# Nanobody substitutions against aminoglycoside 6-adenylyltransferase

Target, aminoglycoside 6-adenylyltransferase from the Terrabacteria group: MRSEQEMLELIVHTAKDNDHIRAAMINGSRVNPNAQRDIFQDFDIIYFVTDIDSFTNDHTWIERFGEIMILQMPEAMGDPPATNDGHFAYLMQFMDGNRIDLTLFSLAKLSEF

Starting nanobody, numbered sequentially along its chain: DVQLVESGGGSVQAGGSLRLSCAASGRTFDIITMAWFRQAPGKEREFVVAIVVIFGITSYADSVKGRFTISVDNAKDTVYLQMNSLKPEDTAVYYCAASRWDFPGRTKTDYWGLGTQVTVSS

Co-folded model of the target and the binder:
């Protein structure tokens, strides 16, 4: 089972490796202190990205996070699928027991309220 | 929940400057984005500028780029809009908006202020 430090390094390194990822927020910078008690297996992250389609046109890029047991993509799995909402989620449960809930947040859509 | 209060509006001659403020109160810890919109009489509300508040990442409408500057004071949960080189076309009600992101629920909730009037005369 990968450690918290190994997971954080992977999350940060992935963001640094991709020019479409402009910033990253991990566990909401702990915006809810009560959630911290449950947290050391779960990572809630936002990547602030230049565009979502660079990632979602080919989902295989998420395989760098590890061997995925269960993948949910709520925006893609609806009927009808959500389109162009300015955010897209990869909810990843890994074989080693770690979990990443990743949200892509589009910087191209900051004007959409 | 979240309340936004704009201030700093008023009347100014063309070429002048104004500084708008938007103070957020309530559940502000989760605010990710703040923005300014404006609506002139008889027109649709239009985007002016947004900021990702923690990182200072901004996006400006082309019509205000170079003249308007957004800034944030995270300690006070307040954003500012410095408006320079004002034109009569900038006359509008200016609205503050904020987006909260609920990490566990992955939902976006938007909040709007009541607006502040800016009038630029020739």
């Amino acid at each position: 089972m990968r450690s918290e430090q190994e997971m954080l390094e992977l999350i940060v390194h992935t963001a640094k490796d991709n020019d479409h990822i402009r910033a990253a927020m991990i566990n909401g910078s702990r915006v809810n202190p009560n959630a911290q008690r449950d947290i050391f297996q779960d990572f809630d992250i936002i990547y602030f990205v230049t565009d979502i389609d660079s990632f979602t046109n080919d989902h295989t890029w998420i395989e760098r996070f590890g061997e995925i047991m269960i993948l949910q993509m709520p925006e893609a799995m609806g009927d009808p699928p959500a389109t162009n909402d300015g955010h897209f989620a990869y909810l990843m449960q890994f074989m080693d027991g770690n979990r990443i809930d990743l949200t892509l947040f589009s910087l191209a859509k900051l004007s959409e309220f | 929940d979240v309340q936004l209060v704009e201030s700093g509006g008023g009347s100014v001659q063309a070429g002048g400057s104004l500084r708008l403020s938007c103070a957020a109160s309530g559940r502000t810890f989760d605010i990710i984005t703040m923005a300014w919109f404006r609506q002139a009489p008889g027109k649709e509300r239009e985007f002016v500028v947004a900021i990702v508040v923690i990182f200072g990442i901004t996006s400006y409408a082309d019509s205000v780029k170079g003249r308007f500057t957004i800034s944030v004071d995270n300690a006070k949960d307040t954003v500012y809009l410095q408006m320079n080189s004002l034109k009569p076309e900038d006359t509008a009600v200016y609205y503050c908006a904020a987006s909260r992101w609920d990490f566990p629920g992955r939902t976006k909730t938007d909040y709007w202020g009541l607006g502040t009037q800016v009038t630029v005369s020739s």

All structures and outcomes here were predicted by computation, and none was measured.

## Step 1: Thr33Val and Ile54Ala

The verdict on Thr33Val with Ile54Ala was a predicted gain in binding, making this variant the current lead. In CDR1, Thr33 had touched only target Phe113, whereas valine also reached Phe105 and Leu110. Swapping a hydroxyl for a methyl plausibly suited these nonpolar neighbors. In CDR2, Ala54 only grazed target Met25, where isoleucine had packed. Neither substitution's share was isolated.

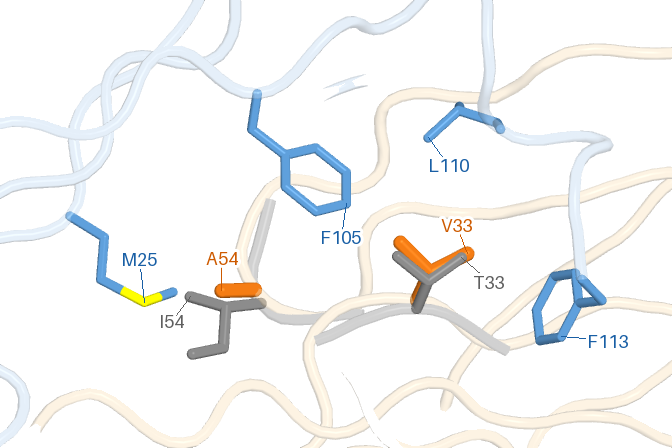
Thr33Val and Ile54Ala near target Met25, Phe105, Leu110 and Phe113, with old side chains gray, new ones orange and target residues blue. These views use one predicted model apiece and draw its polar contacts as dashes; some don't hold up in repeat predictions, and the text doesn't count them.

## Step 2: Ile32Val and Val52Asn

With Ile32Val and Val52Asn, the nanobody was predicted to be a far looser partner than the current lead. CDR1 Ile32 had rested against target Met25 and Phe48, and CDR2 Val52 against Phe48 and Leu110. The variant could not be placed reliably, perhaps because a shorter side chain and a polar amide undermined this hydrophobic patch.

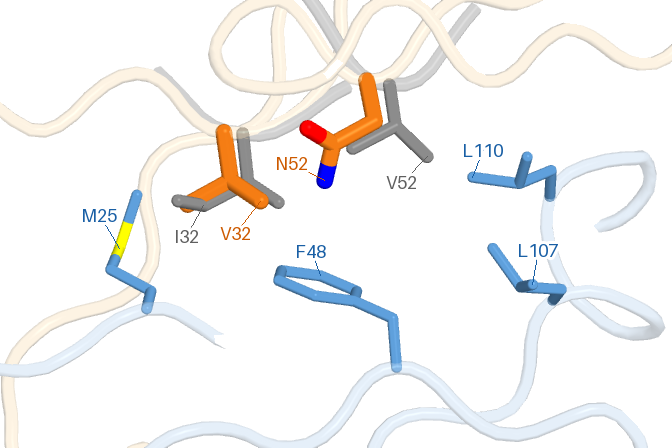
Ile32Val and Val52Asn near target Met25, Phe48, Leu107 and Leu110.

## Step 3: Phe29Gln and Val33Phe

Once Phe29Gln and Val33Phe were made, the binder was expected to bind worse. CDR1 position 29 made no lasting contact in either form. The ring at 33 reached target Phe48 but gave up Phe113, suggesting that extra bulk redirected the packing without improving it.

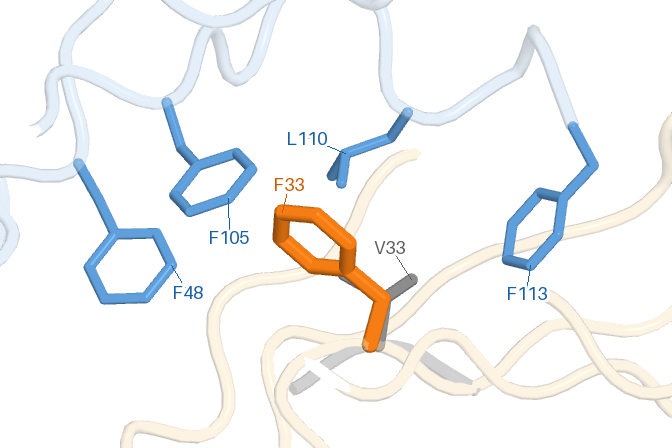
Val33Phe near target Phe48, Phe105, Leu110 and Phe113.

## Step 4: Phe55Leu and Phe103Met

Phe55Leu with Phe103Met was computed to destabilize binding. In CDR2, Leu55 kept target Phe48 but lost Ala23. In CDR3, Met103 left target Ile46 and merely brushed Asn27 and Thr103, while binder Trp101 also lost Ile46. Flat rings may have covered these target strands better than flexible chains.

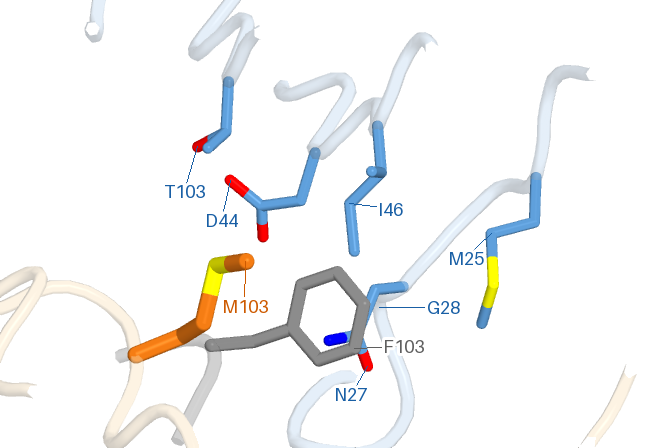
Phe103Met near target Met25, Asn27, Asp44, Ile46 and Thr103.

## Step 5: Ala98Ser and Phe103Tyr

Carrying Ala98Ser and Phe103Tyr in CDR3, the nanobody was modelled as a looser partner. Ser98 skimmed target Phe113 as alanine had, and Tyr103 retained target Ile46 without extending its reach. The added hydroxyls found no evident partners, but the contacts did not clearly explain the decline.

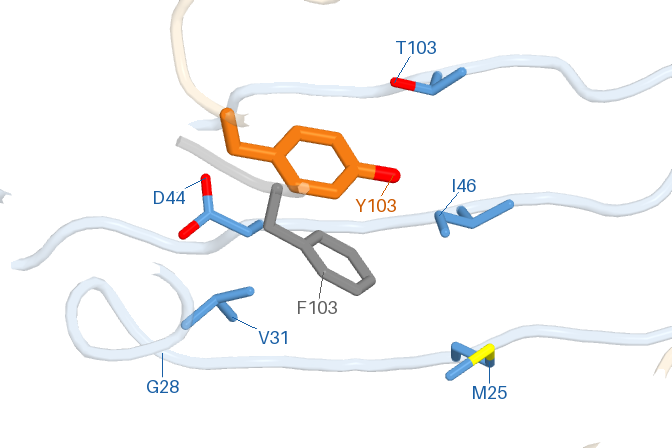
Phe103Tyr near target Met25, Asp44, Ile46 and Thr103.

## Step 6: Ala97Lys

With Ala97Lys alone, the binder was predicted to bind worse. At the base of CDR3, alanine had packed against target Phe113. Lysine hydrogen-bonded to that residue's backbone instead, while binder Ala35 and Phe37 lost contact with it. The long, charged chain probably disturbed the pocket around the ring, outweighing contacts gained elsewhere.

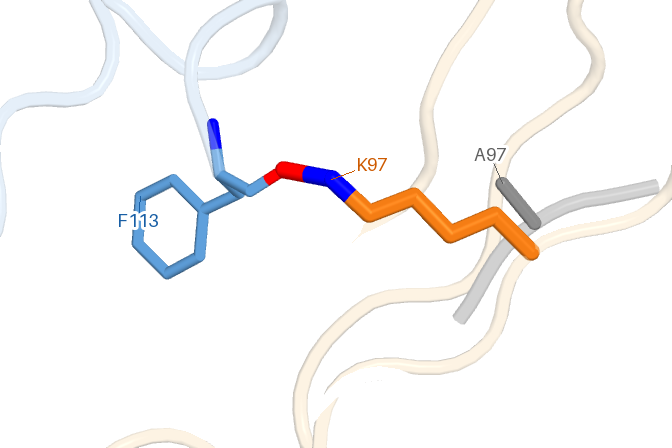
Ala97Lys beside target Phe113.

## Step 7: Val52Tyr and Phe103Leu

Val52Tyr with Phe103Leu was computed to be strongly destabilizing. No dependable binding arrangement emerged. Tyrosine may have crowded the space valine occupied between target Phe48 and Leu110, and leucine removed the ring that had met target Ile46. Their effects could not be separated.

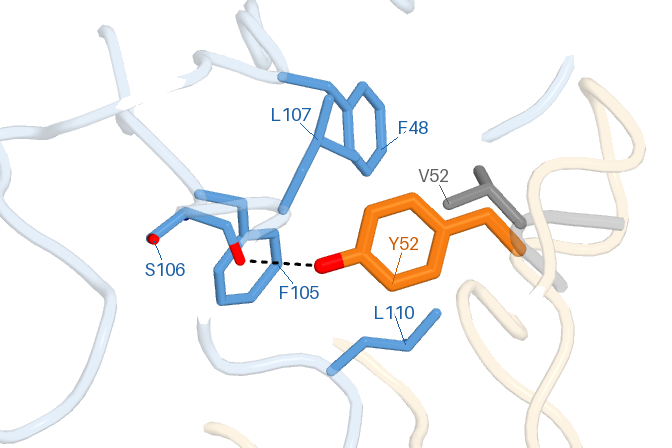
Val52Tyr near target Phe48, Phe105, Leu107 and Leu110.

## Step 8: Phe29His and Ala35Trp

Phe29His and Ala35Trp, both in CDR1, gave a far looser predicted partner. His29, like phenylalanine, had no stable contact. Trp35 kept alanine's contact with target Phe113 and hydrogen-bonded to the backbone of target Leu110, but binder Val33, Ala97 and Ser99 all lost Phe113. The large indole apparently displaced that ring from its pocket.

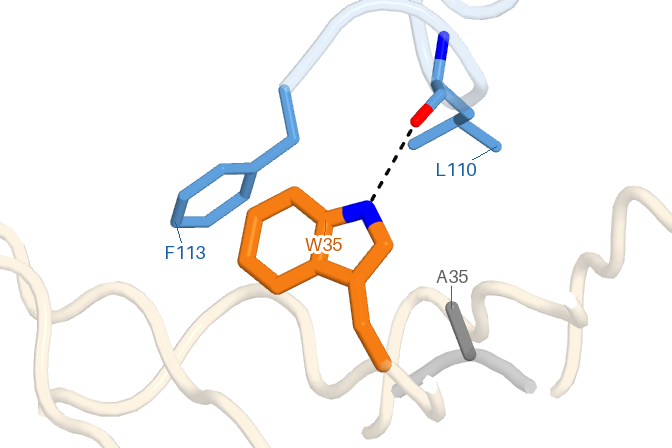
Ala35Trp near target Leu110 and Phe113.

## Step 9: Arg27Tyr and Val33Leu

After Arg27Tyr and Val33Leu, the binder was expected to bind worse. CDR1 position 27 formed no persistent contact either way. Leu33 retained target Leu110 and Phe113 but lost Phe105, suggesting that valine's compact, branched shape mattered alongside its hydrophobicity.

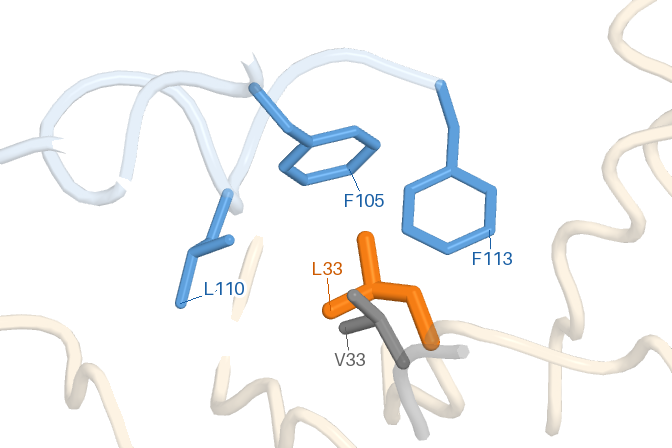
Val33Leu near target Phe105, Leu110 and Phe113.

## Step 10: Val33Asn and Arg106Leu

The verdict on Val33Asn with Arg106Leu was a large predicted loss of binding. Asn33 kept only target Leu110, consistent with a polar amide fitting poorly between Phe105 and Phe113. In CDR3, Arg106 had lain against target Leu91, whereas leucine just grazed Ala89 and Thr103. Either loss could have contributed.

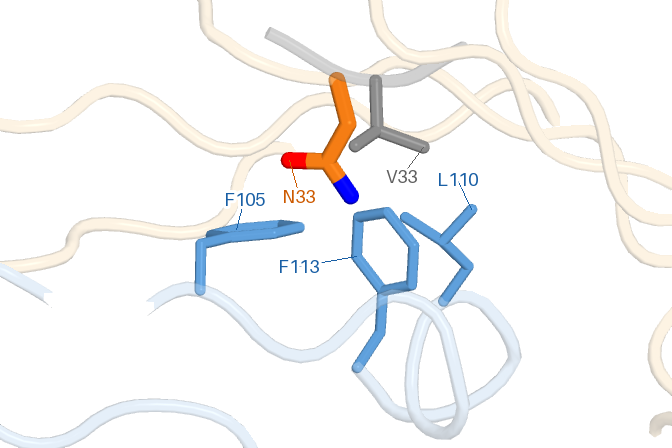
Val33Asn near target Phe105, Leu110 and Phe113.

## Step 11: Lys108Asn and Asp110Val

With Lys108Asn and Asp110Val in CDR3, the nanobody was modelled as a looser partner. The shorter Asn108 lost lysine's hydrogen bond to the backbone of target Glu112. Val110 touched target Phe113 as aspartate had, so the lost bond offered one possible explanation.

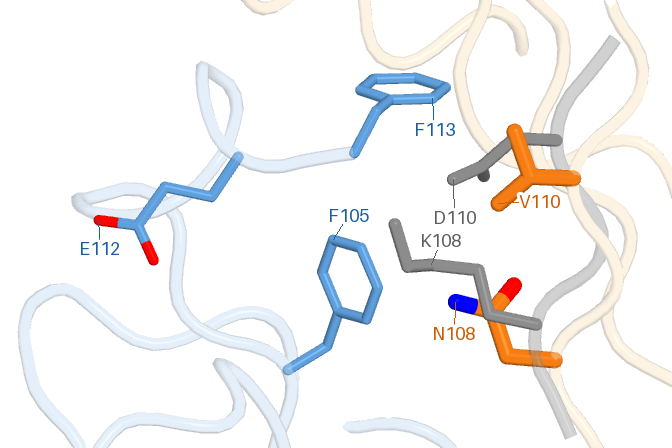
Lys108Asn and Asp110Val near target Phe105, Glu112 and Phe113.

## Step 12: Ile32Tyr and Ser59Ile

When Ile32Tyr and Ser59Ile were made, the binder was predicted to bind worse. Tyr32 kept target Phe48 and traded Met25 for Phe105, which binder Val33 then lost. In CDR2, Ile59 packed against target Leu110 more fully than serine had. That gain seemingly failed to offset the rearrangement in CDR1.

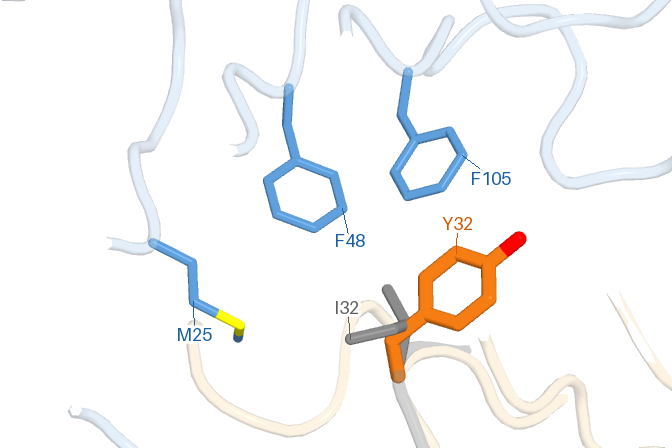
Ile32Tyr near target Met25, Phe48 and Phe105.

## Step 13: Phe103Trp

Phe103Trp was computed to stabilize binding, and the variant became the current lead. Phenylalanine had packed only against target Ile46, while tryptophan also covered Met25, Asn27, Asp44 and Ile45. Its broad indole probably filled space over the strands that the smaller side chains had left open. This gain belonged to a single substitution.

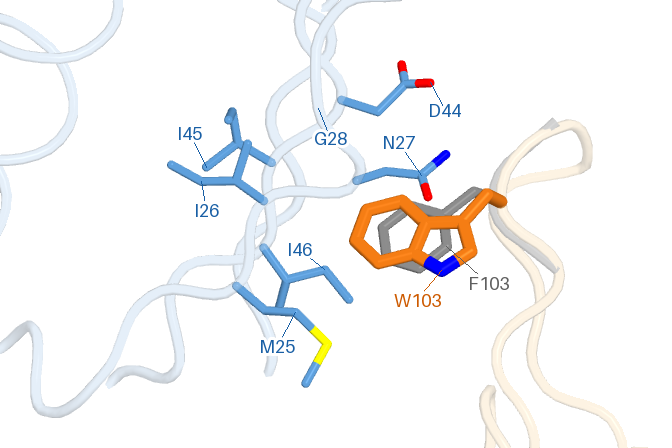
Phe103Trp near target Met25, Asn27, Asp44, Ile45 and Ile46.

## Step 14: Ser99Leu and Gly105Arg

Adding Ser99Leu and Gly105Arg in CDR3 gave a tighter predicted partner, which became the current lead. Leu99 met target Phe113 as serine had, presumably offering more nonpolar surface. Arg105, like glycine, made no sustained contact. Binder Lys108 moved from target Phe105 and Glu112 to Asp85, hydrogen-bonding to its backbone, and binder Asp110 left Phe113. Neither substitution could be credited alone.

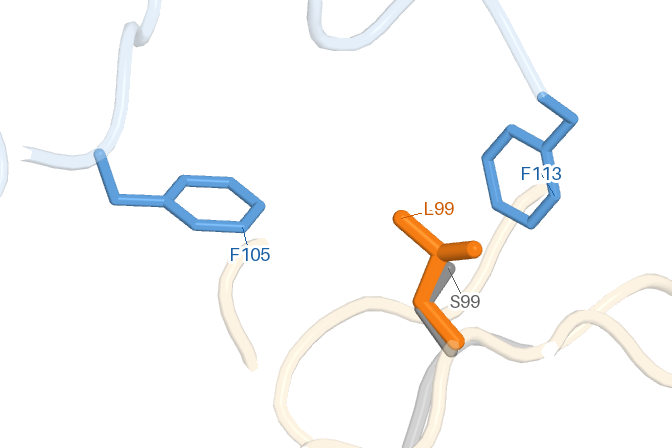
Ser99Leu near target Phe105 and Phe113.

## Step 15: Val52Trp

With Val52Trp, the binder was expected to bind far worse, and it could not be positioned with confidence. Valine's site against target Phe48 and Leu110 likely had no room for an indole. Unlike the earlier pairs, this variant showed that position 52 alone could upset the modelled complex.

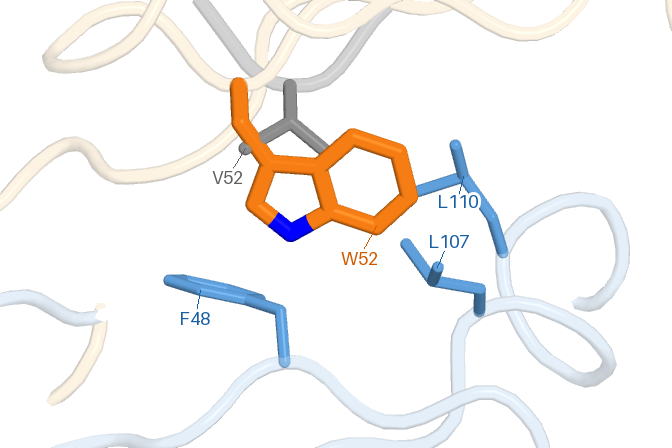
Val52Trp near target Phe48, Leu107 and Leu110.

## Step 16: Arg106Gln

Arg106Gln was computed to be roughly neutral for binding and was not carried forward. Glutamine exchanged arginine's packing on target Leu91 for a hydrogen bond to target Thr103, and binder Lys108 regained its bond to the backbone of target Glu112. A positive charge therefore seemed dispensable at 106.

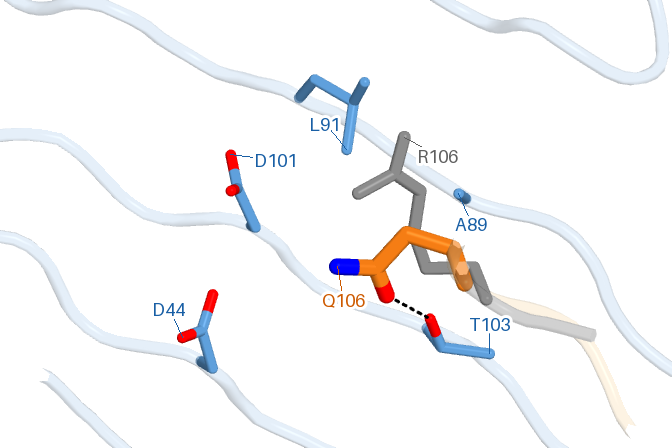
Arg106Gln near target Ala89, Leu91 and Thr103.

## Step 17: Val52Ser and Ile57Leu

Val52Ser and Ile57Leu in CDR2 made the nanobody a far looser predicted partner. Ser52 lost target Phe48 and Leu110, and position 57 shifted from target Leu107 to Arg22. Serine was probably too small and polar to replace valine, although Leu57 may have shared responsibility.

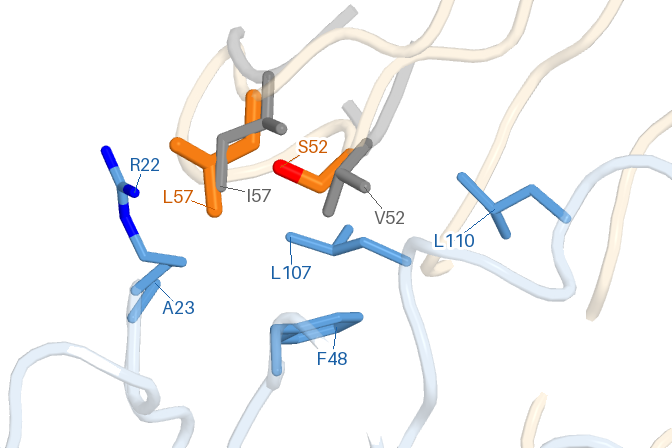
Val52Ser and Ile57Leu near target Arg22, Phe48, Leu107 and Leu110.

## The final design

The best design came from step 14 and carried Thr33Val, Ile54Ala, Ser99Leu, Phe103Trp and Gly105Arg. It was predicted to bind far better than the starting nanobody, with a confidently modelled interface.

Final sequence: DVQLVESGGGSVQAGGSLRLSCAASGRTFDIIVMAWFRQAPGKEREFVVAIVVAFGITSYADSVKGRFTISVDNAKDTVYLQMNSLKPEDTAVYYCAALRWDWPRRTKTDYWGLGTQVTVSS

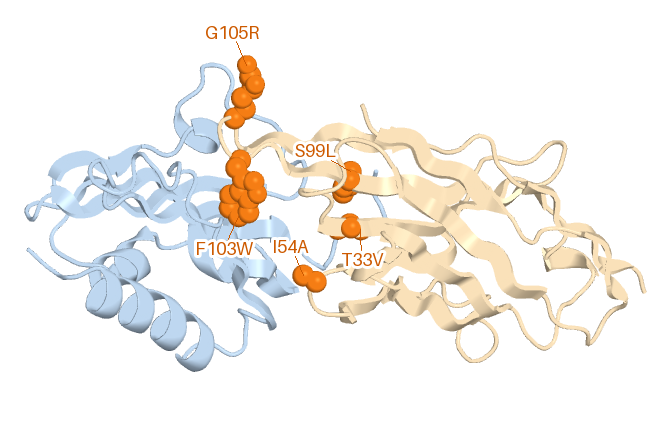
The final complex, with the target pale blue, the binder pale orange and side chains that differ from the start as orange spheres.

## What the predictions favored

The predictions favored a largely hydrophobic interface with closely matched side-chain sizes. Target Phe113 sat among binder Val33, Ala35, Phe37, Ala97, Leu99 and Trp112. Alanines at 35 and 97 appeared to leave it room, and valine was the only residue tried at 33 that joined it with target Phe105 and Leu110.

Against target Phe48 and Leu110, the models preferred compact, nonpolar Val52, since every variant replacing it fared far worse. Binder Ile32, Phe55 and Ile57 extended the nonpolar contact to target Met25 and Leu107.

The strands around target Ile46 favored broad aromatic cover from binder Trp101 and especially Trp103. Nearby, binder position 106 accepted arginine or glutamine, and Lys108 supplied a hydrogen bond to the target backbone.

The predictions argued against bulk at binder positions 35 and 97, larger or polar residues at 33 and 52, smaller side chains at 103, and new hydrogen bonds gained at the expense of packing around target Phe113.